User: The target is the ribonuclease VapC from Actinomycetes: MSKLAAPRHVLLDTSVLIDYTDVRSTLPDEAEAAISAVSLAELAAGLHSTRDPINQARRQLRFQWVAKSFNPLAFDAETANVYGSLAFLIDQIGRKPRGRIADLQIAATAVQHSLPLYTRNPHDFKGLEPLLNVVAV

The starting binder is a nanobody: QVQLQESGGGLVQAGGSLRLSCAGSGRISSGYTIAWFRQAPGKEREFVSSIKGDDDRIVYRDSVKGRFTIARDNAANAVYLQMNSLKPEDTAVYYCAAINISGRAVYWGQGTQVTVSS

Computed backbone of the complex, before any changes:
């Protein structure tokens, strides 16, 4: 009896980290979840993007929890080379992605490590389907 | 260099099946992701399915999941797309592509027409 194997390792994008309590039940039970250092940078930059003190405090707690709970995968020279390959290949095989530059950098991390990418916003990764397994949650 | 040729297209009634083949003149059995795209008249080319060269990871467009099956045959140097439960909206020219991420290369086939009549 053949079934799709559950992934042992997955990459969570920033949107999943923001909504983690809402989506954690949809993540594979035994998978080890990784994040990109780019997602950590996005969360850190977001600490100052709101004027609401309650939102600022909540974002700081989430940033601290993410930084403590996940070992972020580095954006290093190999990741940068993969990013360049993805930027070129998107132009050749599909529409340019609508997502931000960070989305493509997170995608490059996933491709480098051969990880499925879990996201709340699969439209941000449109065009990458042949290169990257995108799982909507 | 890789040259690709699609075959197996044709006219079929809704609910029918077709099997497309993507055969390579160069080695496509490893190192290449093979992807199927389709393009209906007046529409953008859209992704259908892929099989990754190094680990055979398979991806399907949501609208074909459960109906289409992609498989690699290394001995034949070919990739197949089995299309079951075909619908009129599956009507398109189907293209295969061989993608080498590290080499930054994409090779396209010339396409095969699939027409699903209601």
């Amino acid at each position: 009896m053949s079934k799709l194997a559950a992934p042992r390792h997955v990459l969570l994008d920033t949107s999943v980290l923001i909504d983690y309590t809402d989506v954690r039940s949809t993540l594979p039970d035994e998978a080890e979840a990784a994040i990109s250092a780019v997602s950590l940078a996005e969360l850190a930059a977001g600490l100052h993007s709101t004027r609401d003190p309650i939102n600022q405090a909540r974002r700081q707690l989430r940033f601290q929890w993410v930084a403590k709970s996940f070992n972020p995968l580095a954006f290093d020279a190999e990741t940068a080379n993969v990013y360049g390959s993805l930027a070129f290949l998107i132009d050749q095989i599909g529409r340019k992605p609508r997502g931000r530059i960070a989305d493509l950098q997170i995608a490059a991390t996933a491709v480098q490590h051969s990880l499925p990418l879990y996201t709340r916003n699969p439209h941000d990764f449109k065009g990458l389907e042949p290169l990257l397994n995108v799982v909507a949650v | 260099q890789v040259q690709l040729q699609e075959s197996g297209g044709g006219l079929v009634q809704a609910g029918g099946s077709l099997r497309l083949s993507c055969a390579g003149s160069g080695r496509i059995s490893s190192g290449y992701t093979i992807a199927w795209f389709r393009q209906a008249p007046g529409k953008e080319r859209e992704f259908v399915s892929s099989i990754k060269g190094d680990d055979d990871r398979i991806v399907y467009r949501d609208s074909v999941k459960g109906r289409f099956t992609i498989a690699r045959d290394n001995a034949a140097n070919a990739v197949y797309l089995q299309m079951n439960s075909l619908k009129p909206e599956d009507t398109a020219v189907y293209y295969c592509a061989a993608i080498n991420i590290s080499g930054r290369a994409v090779y396209w086939g010339q396409g095969t027409q699939v027409t699903v009549s209601s």

Where does it sit?

Expert: Against a helical patch of the target, including Asn81, Ser85, Phe88, Leu89 and Ile93, and a loop carrying Pro130 and Leu131. The binder uses CDR3, CDR2 and framework residues, numbered sequentially along the chain. All structures and outcomes here come from prediction, not from experiment.

User: In the binder's CDR2, Ser50 touches target Pro130 and Arg57 touches target Asn133. Does binding survive S50Y+R57I intact?

Expert: No, it is predicted to weaken, with no reliable placement of the binder. Tyrosine may be too bulky beside Pro130, though either substitution could be responsible.

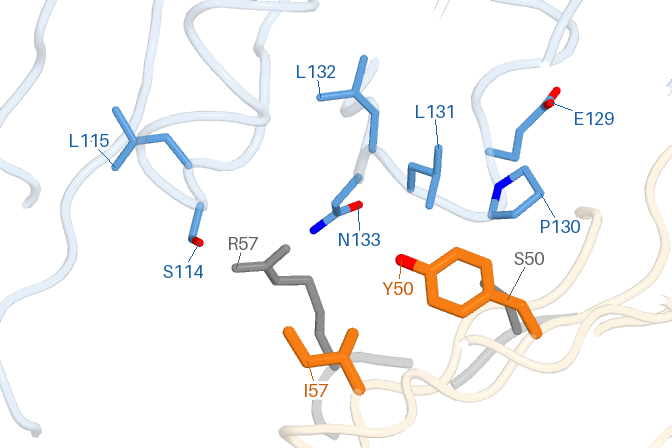
S50Y+R57I near target Pro130 and Asn133, with old side chains gray, new ones orange and target residues blue. In every panel, a dashed line is a polar contact in that particular model; a bond that most other predictions lack is treated as absent in the text.

User: In CDR3, Ile99 and Ile101 both meet target Leu89 and Leu131. Should I99M+I101W bind worse than the parent sequence, our best so far?

Expert: Yes, far worse in the prediction, and no clear pose emerges. Tryptophan probably overfills this hydrophobic patch.

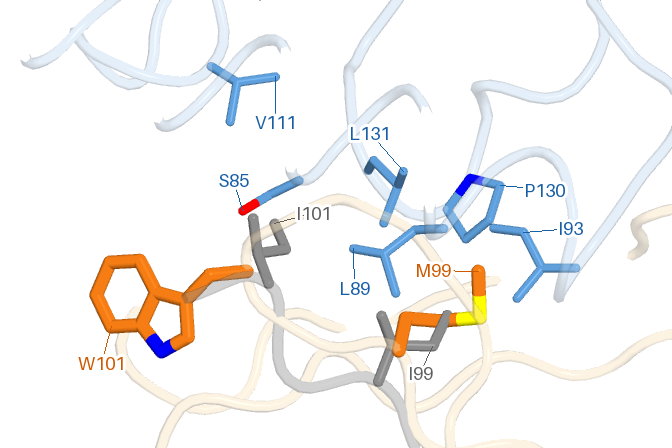
I99M+I101W, overlaid on the parent pose, near target Leu89 and Leu131.

User: Lys52 in CDR2 and Gly103 in CDR3 make no lasting target contact. How does K52R+G103R alter the interaction?

Expert: It is predicted to be enhanced, and this candidate becomes the parent sequence. Neither arginine holds a contact, so the interface offers no explanation.

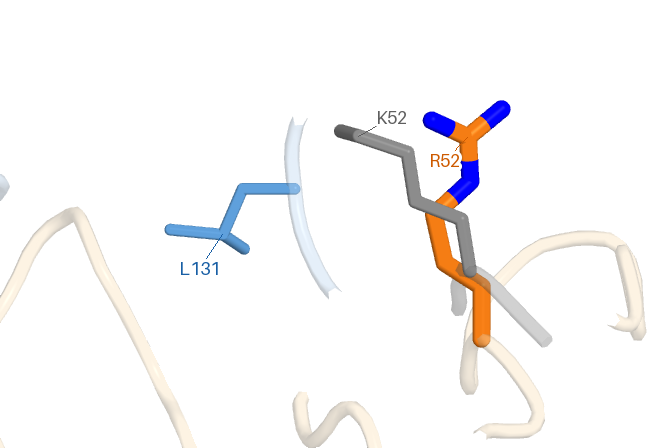
K52R near target Leu131.

User: Ile99 now rests on target Pro130, while Arg104 in CDR3 hydrogen-bonds to target Asn81 and Ser85 and lies against Phe88. Is I99V+R104N an improvement?

Expert: No, it is predicted to be roughly equal, so the parent stays. Val99 meets target Leu131 and Asn104 keeps a hydrogen bond to Ser85. Other contacts come and go, suggesting that the long arginine is dispensable here.

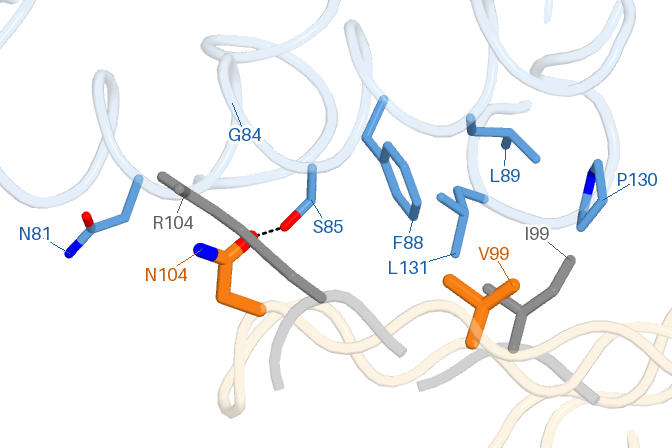
I99V+R104N near target Asn81, Ser85 and Leu131.

User: Ala35 in CDR1 touches target Pro130, Val59 in CDR2 grazes target Glu129, and Arg104 bonds as before. Does binding hold up under A35F+V59H+R104Q?

Expert: No, predicted binding falls sharply and the pose is uncertain. Since position 104 can accept an amide, I suspect phenylalanine crowding Pro130, but nothing isolates it.

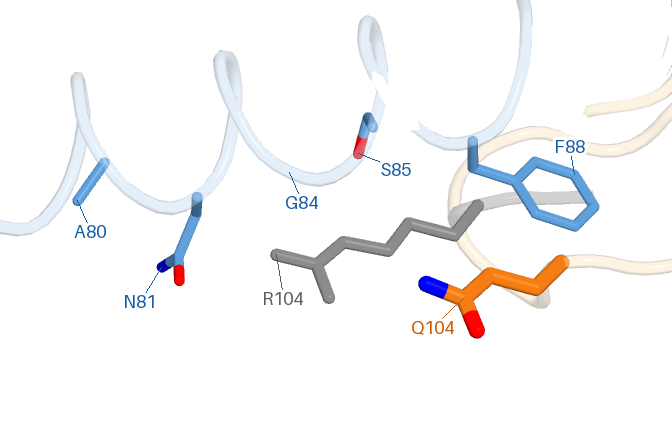
R104Q near target Asn81, Ser85 and Phe88.

User: Ala35 sits on target Pro130, and Val106 in CDR3 on target Phe88 and Gln92. Should A35W+V106R bind worse?

Expert: Yes, it is expected to be much worse, with no dependable pose. Both substitutions put large side chains where compact ones fit, so crowding is plausible.

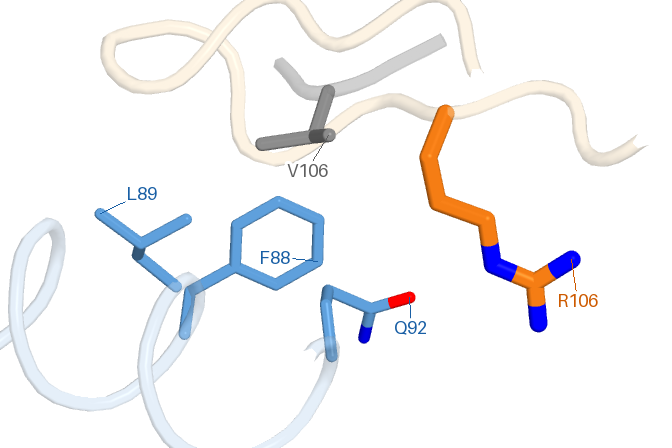
V106R near target Phe88, Leu89 and Gln92.

User: Ser50 touches target Pro130, Ile101 meets target Ser85 and Leu131, and Arg104 bonds to target Asn81 and Ser85. What does S50Q+I101L+R104Y do to the interaction?

Expert: It is greatly diminished in the prediction. Gln50 bonds to the backbone of target Pro130, and Leu101 reaches Phe88 and Leu89. However, the hydrogen bonds from positions 101 and 104 vanish, and Ile99 leaves Pro130. The added contacts apparently cannot make up for this.

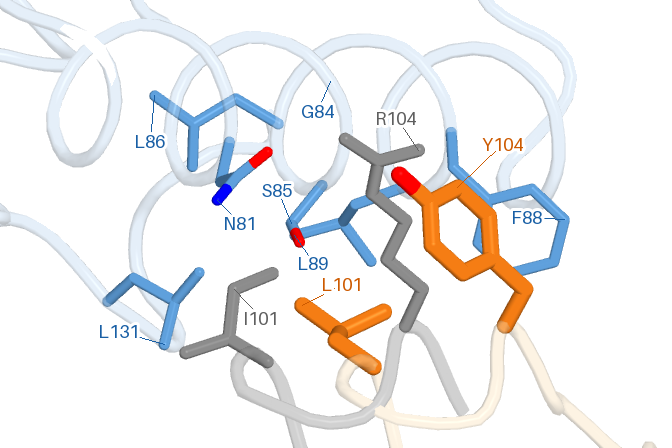
I101L and R104Y near target Ser85, Phe88 and Leu131.

User: Val106 lies against target Phe88 and Gln92. Is V106T an improvement on the parent sequence?

Expert: Yes, a predicted improvement, and it is carried forward. Thr106 keeps only Phe88, while framework Arg45 gains a backbone hydrogen bond with target Ile93, and Ile99 meets target Leu89. Binder Glu44 loses a salt bridge to target Arg98, and Ile101 leaves Ser85. Threonine retains valine's shape, and its hydroxyl may suit a partly exposed spot.

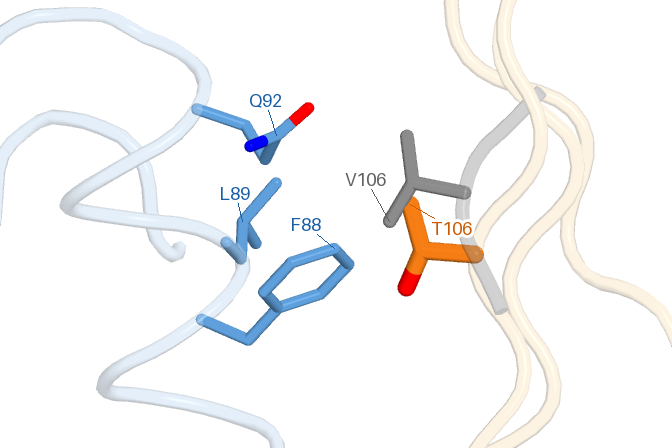
V106T near target Phe88 and Gln92.

User: Gly31 in CDR1 has no persistent target contact. Does binding survive G31S intact?

Expert: No, it is predicted to weaken. Ser31 also stays clear of the target, and Ile101 regains target Ser85, so the contacts do not explain the drop.

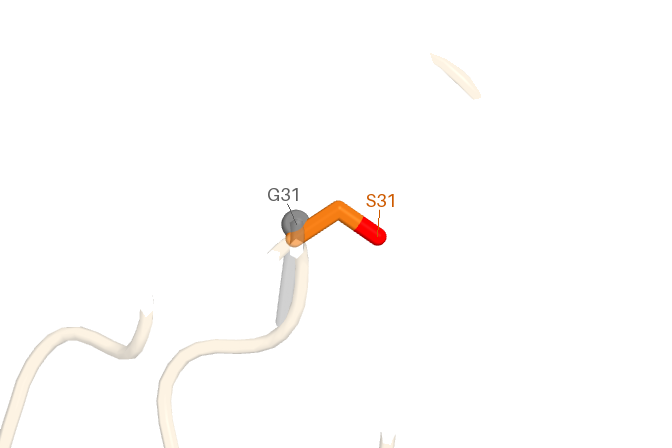
G31S, with no target residue close enough to draw.

User: Ile99 touches target Leu89 and Leu131, and Ile101 touches target Val82 and Leu131. Should I99L+I101L bind worse?

Expert: Yes, far worse by prediction. Leu99 adds target Pro130, while Leu101 loses Val82. Leucine matches isoleucine in size but branches farther from the backbone, so shape probably matters at one or both positions.

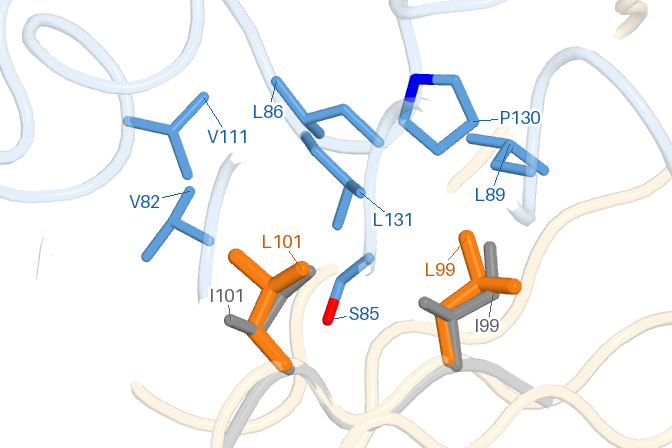
I99L+I101L near target Val82, Leu89 and Leu131.

User: Ser50 rests on target Pro130, and both those isoleucines on target Leu131. How does S50Y+I99V+I101L alter the interaction?

Expert: It is predicted to be severely diminished, without a settled pose. Val99 appears in a neutral candidate, so Tyr50 and Leu101, both seen in weaker ones, are likelier causes.

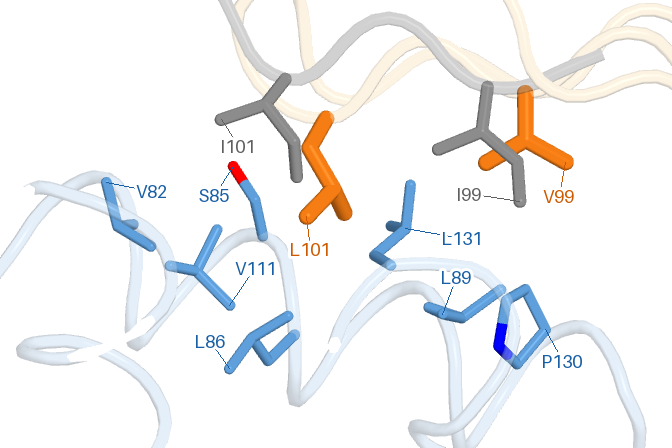
I99V and I101L near target Val82, Leu89 and Leu131.

User: Arg57 now lacks a stable contact, Ile99 meets target Leu89 and Leu131, and Arg104 bonds to target Asn81. Is R57A+I99R+R104L an improvement?

Expert: No, it is predicted to be a large step backward, with no trustworthy pose. Burying a charge among leucines is probably costly, and Leu104 has no side-chain hydrogen bond to offer.

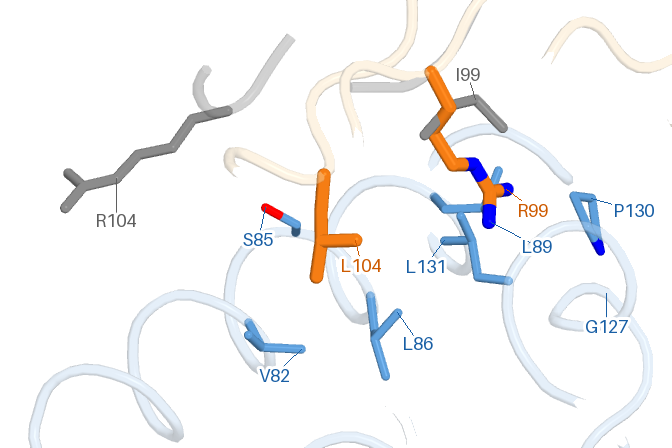
I99R and R104L, overlaid on the parent pose, near target Ser85, Leu89 and Leu131.

User: Gly53 and Asp54 in CDR2 hold no target contact, while Ile101 touches target Val82 and Leu131. Does binding survive G53L+D54R+I101V?

Expert: Yes, and it is predicted to improve, giving a new parent sequence. Val101 keeps both contacts and restores the backbone hydrogen bond to target Ser85, while framework Trp108 bonds to target Gln92. Leu53 and Arg54 make no steady contact. Valine may fit more comfortably, but the credit belongs to the set.

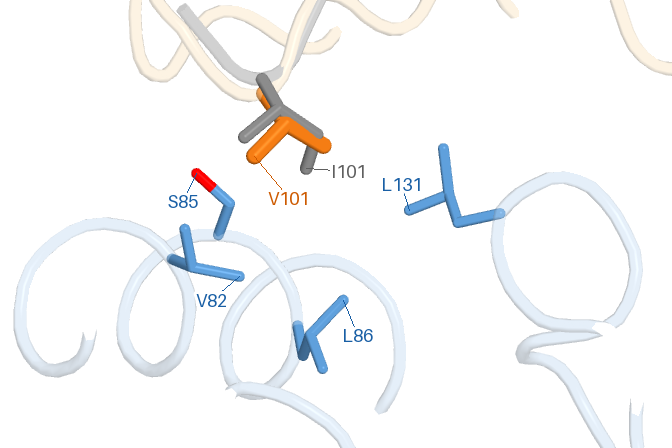
I101V near target Val82, Ser85 and Leu131.

User: Val59 brushes target Glu129, Ile99 spans target Leu89, Pro130 and Leu131, and Thr106 touches target Phe88. Should V59I+I99A+T106R bind worse?

Expert: Yes, the expected loss is large, and the binder finds no convincing position. Alanine probably leaves a hydrophobic gap, and Arg106 may again be too long.

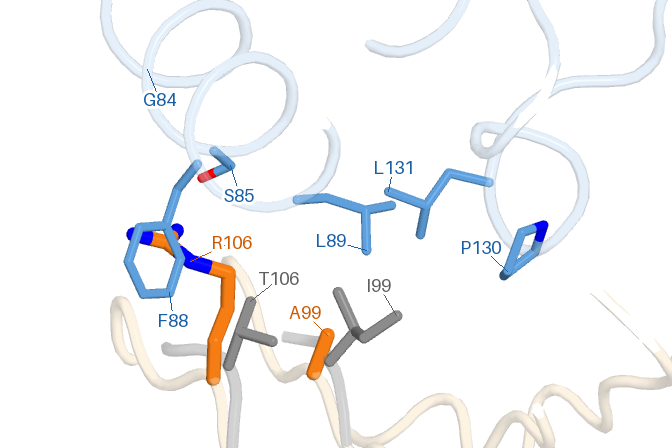
I99A and T106R, overlaid on the parent pose, near target Phe88, Leu89 and Pro130.

User: Ser50 and Ile99 touch target Pro130, and Val101 meets target Val82, Ser85 and Leu131. What does S50G+I99L+V101F do to the interaction?

Expert: It is predicted to be greatly diminished. The pose shifts: Phe101 takes over target Leu89, Pro130 and Leu131, and Leu99 moves to Gln92. Gly50, Thr33, Ala35 and Phe37 of the binder all lack their former Pro130 contact, perhaps because the ring pushes them away.

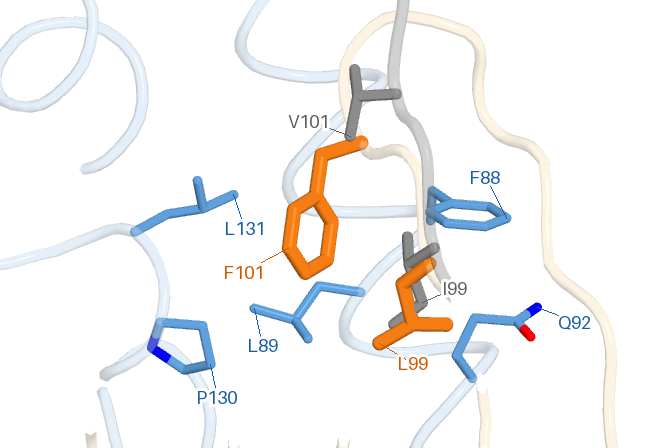
I99L and V101F near target Leu89, Gln92 and Pro130, with the parent overlaid on the candidate's pose.

User: Thr33 in CDR1 touches target Pro130, and Arg57 only just reaches target Asn133. Is T33K+R57Q an improvement?

Expert: No, a major step backward is predicted, and the pose is unresolved. A long, charged lysine likely fits poorly against the proline, though Gln57 may contribute.

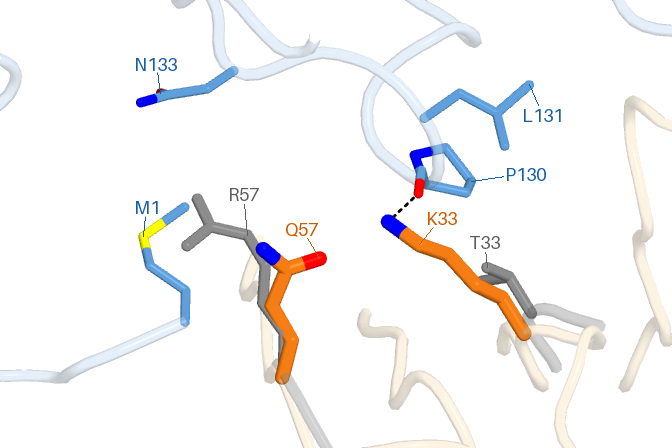
T33K+R57Q near target Pro130 and Asn133.

User: Thr33 and Ile99 both meet target Pro130, and Arg104 bonds to target Asn81. Does binding withstand T33Y+I99D+R104T?

Expert: No, it weakens greatly in the prediction, with no credible pose. Aspartate brings charge into the hydrophobic center and tyrosine adds bulk beside Pro130, so either could be to blame.

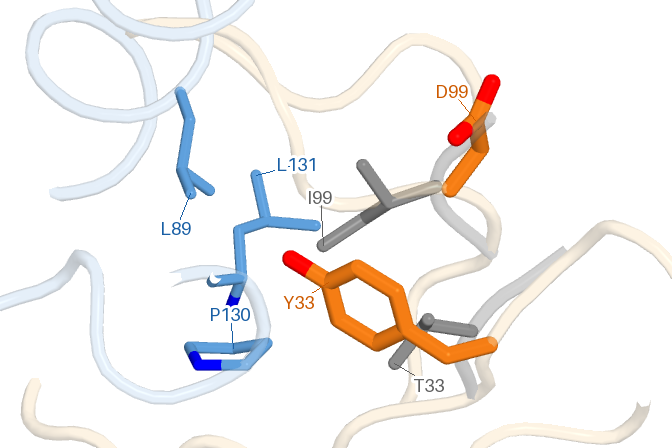
T33Y and I99D, overlaid on the parent pose, near target Leu89, Pro130 and Leu131.

User: Ser29 and Gly31 in CDR1 and Asn100 in CDR3 have no lasting target contact. Should S29D+G31S+N100S bind worse?

Expert: No, it is predicted to bind better and becomes the parent sequence. None of the new residues holds a contact, so the cause is unclear. G31S alone is unfavorable in an earlier parent, so its partners or the changed background presumably matter.

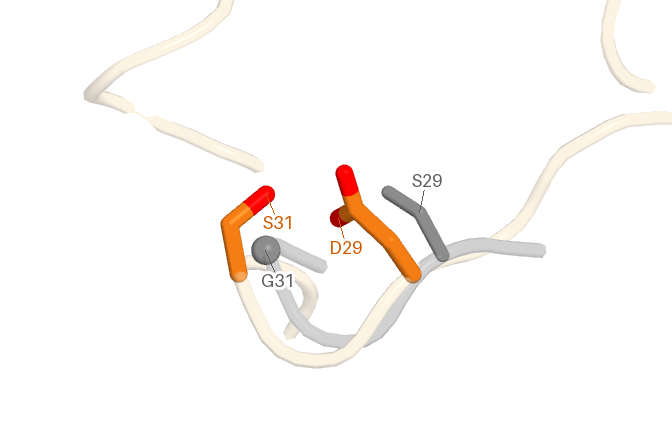
S29D and G31S, with no target residue close enough to draw.

User: Which design is best overall?

Expert: That last candidate, which has a confidently modelled interface and is predicted to bind far better than the start: QVQLQESGGGLVQAGGSLRLSCAGSGRIDSSYTIAWFRQAPGKEREFVSSIRLRDDRIVYRDSVKGRFTIARDNAANAVYLQMNSLKPEDTAVYYCAAISVSRRATYWGQGTQVTVSS

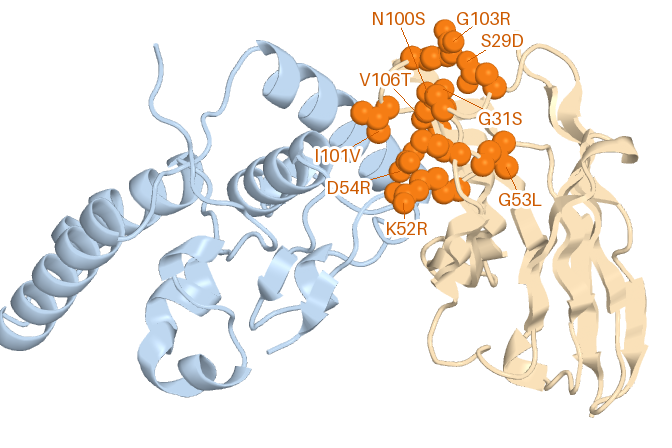
The final complex, with the target pale blue, the binder pale orange and side chains that differ from the start as orange spheres.

User: What does this target want from a binder?

Expert: The predictions favor compact hydrophobic side chains branched close to the backbone: Ile99 against target Leu89, Pro130 and Leu131, and Val101 against target Val82 and Leu131. Around target Pro130, they favor the binder's small Thr33, Ala35 and Ser50, flanked by aromatic Phe37 and Phe47.

Along the target helix, they favor threonine at 106 beside Phe88 and a polar residue at 104, arginine or possibly asparagine. The framework completes the interface, with Trp108 bonding to target Gln92, the Arg45 backbone to target Ile93, and Glu44 pairing with target Arg95. Substitutions outside the contact surface can also help, for unclear reasons.

The predictions argue against bulk at 33, 35 or 50, charge at 99, leucine or aromatics at 101, and arginine at 106, although these are all judged in combination with other substitutions.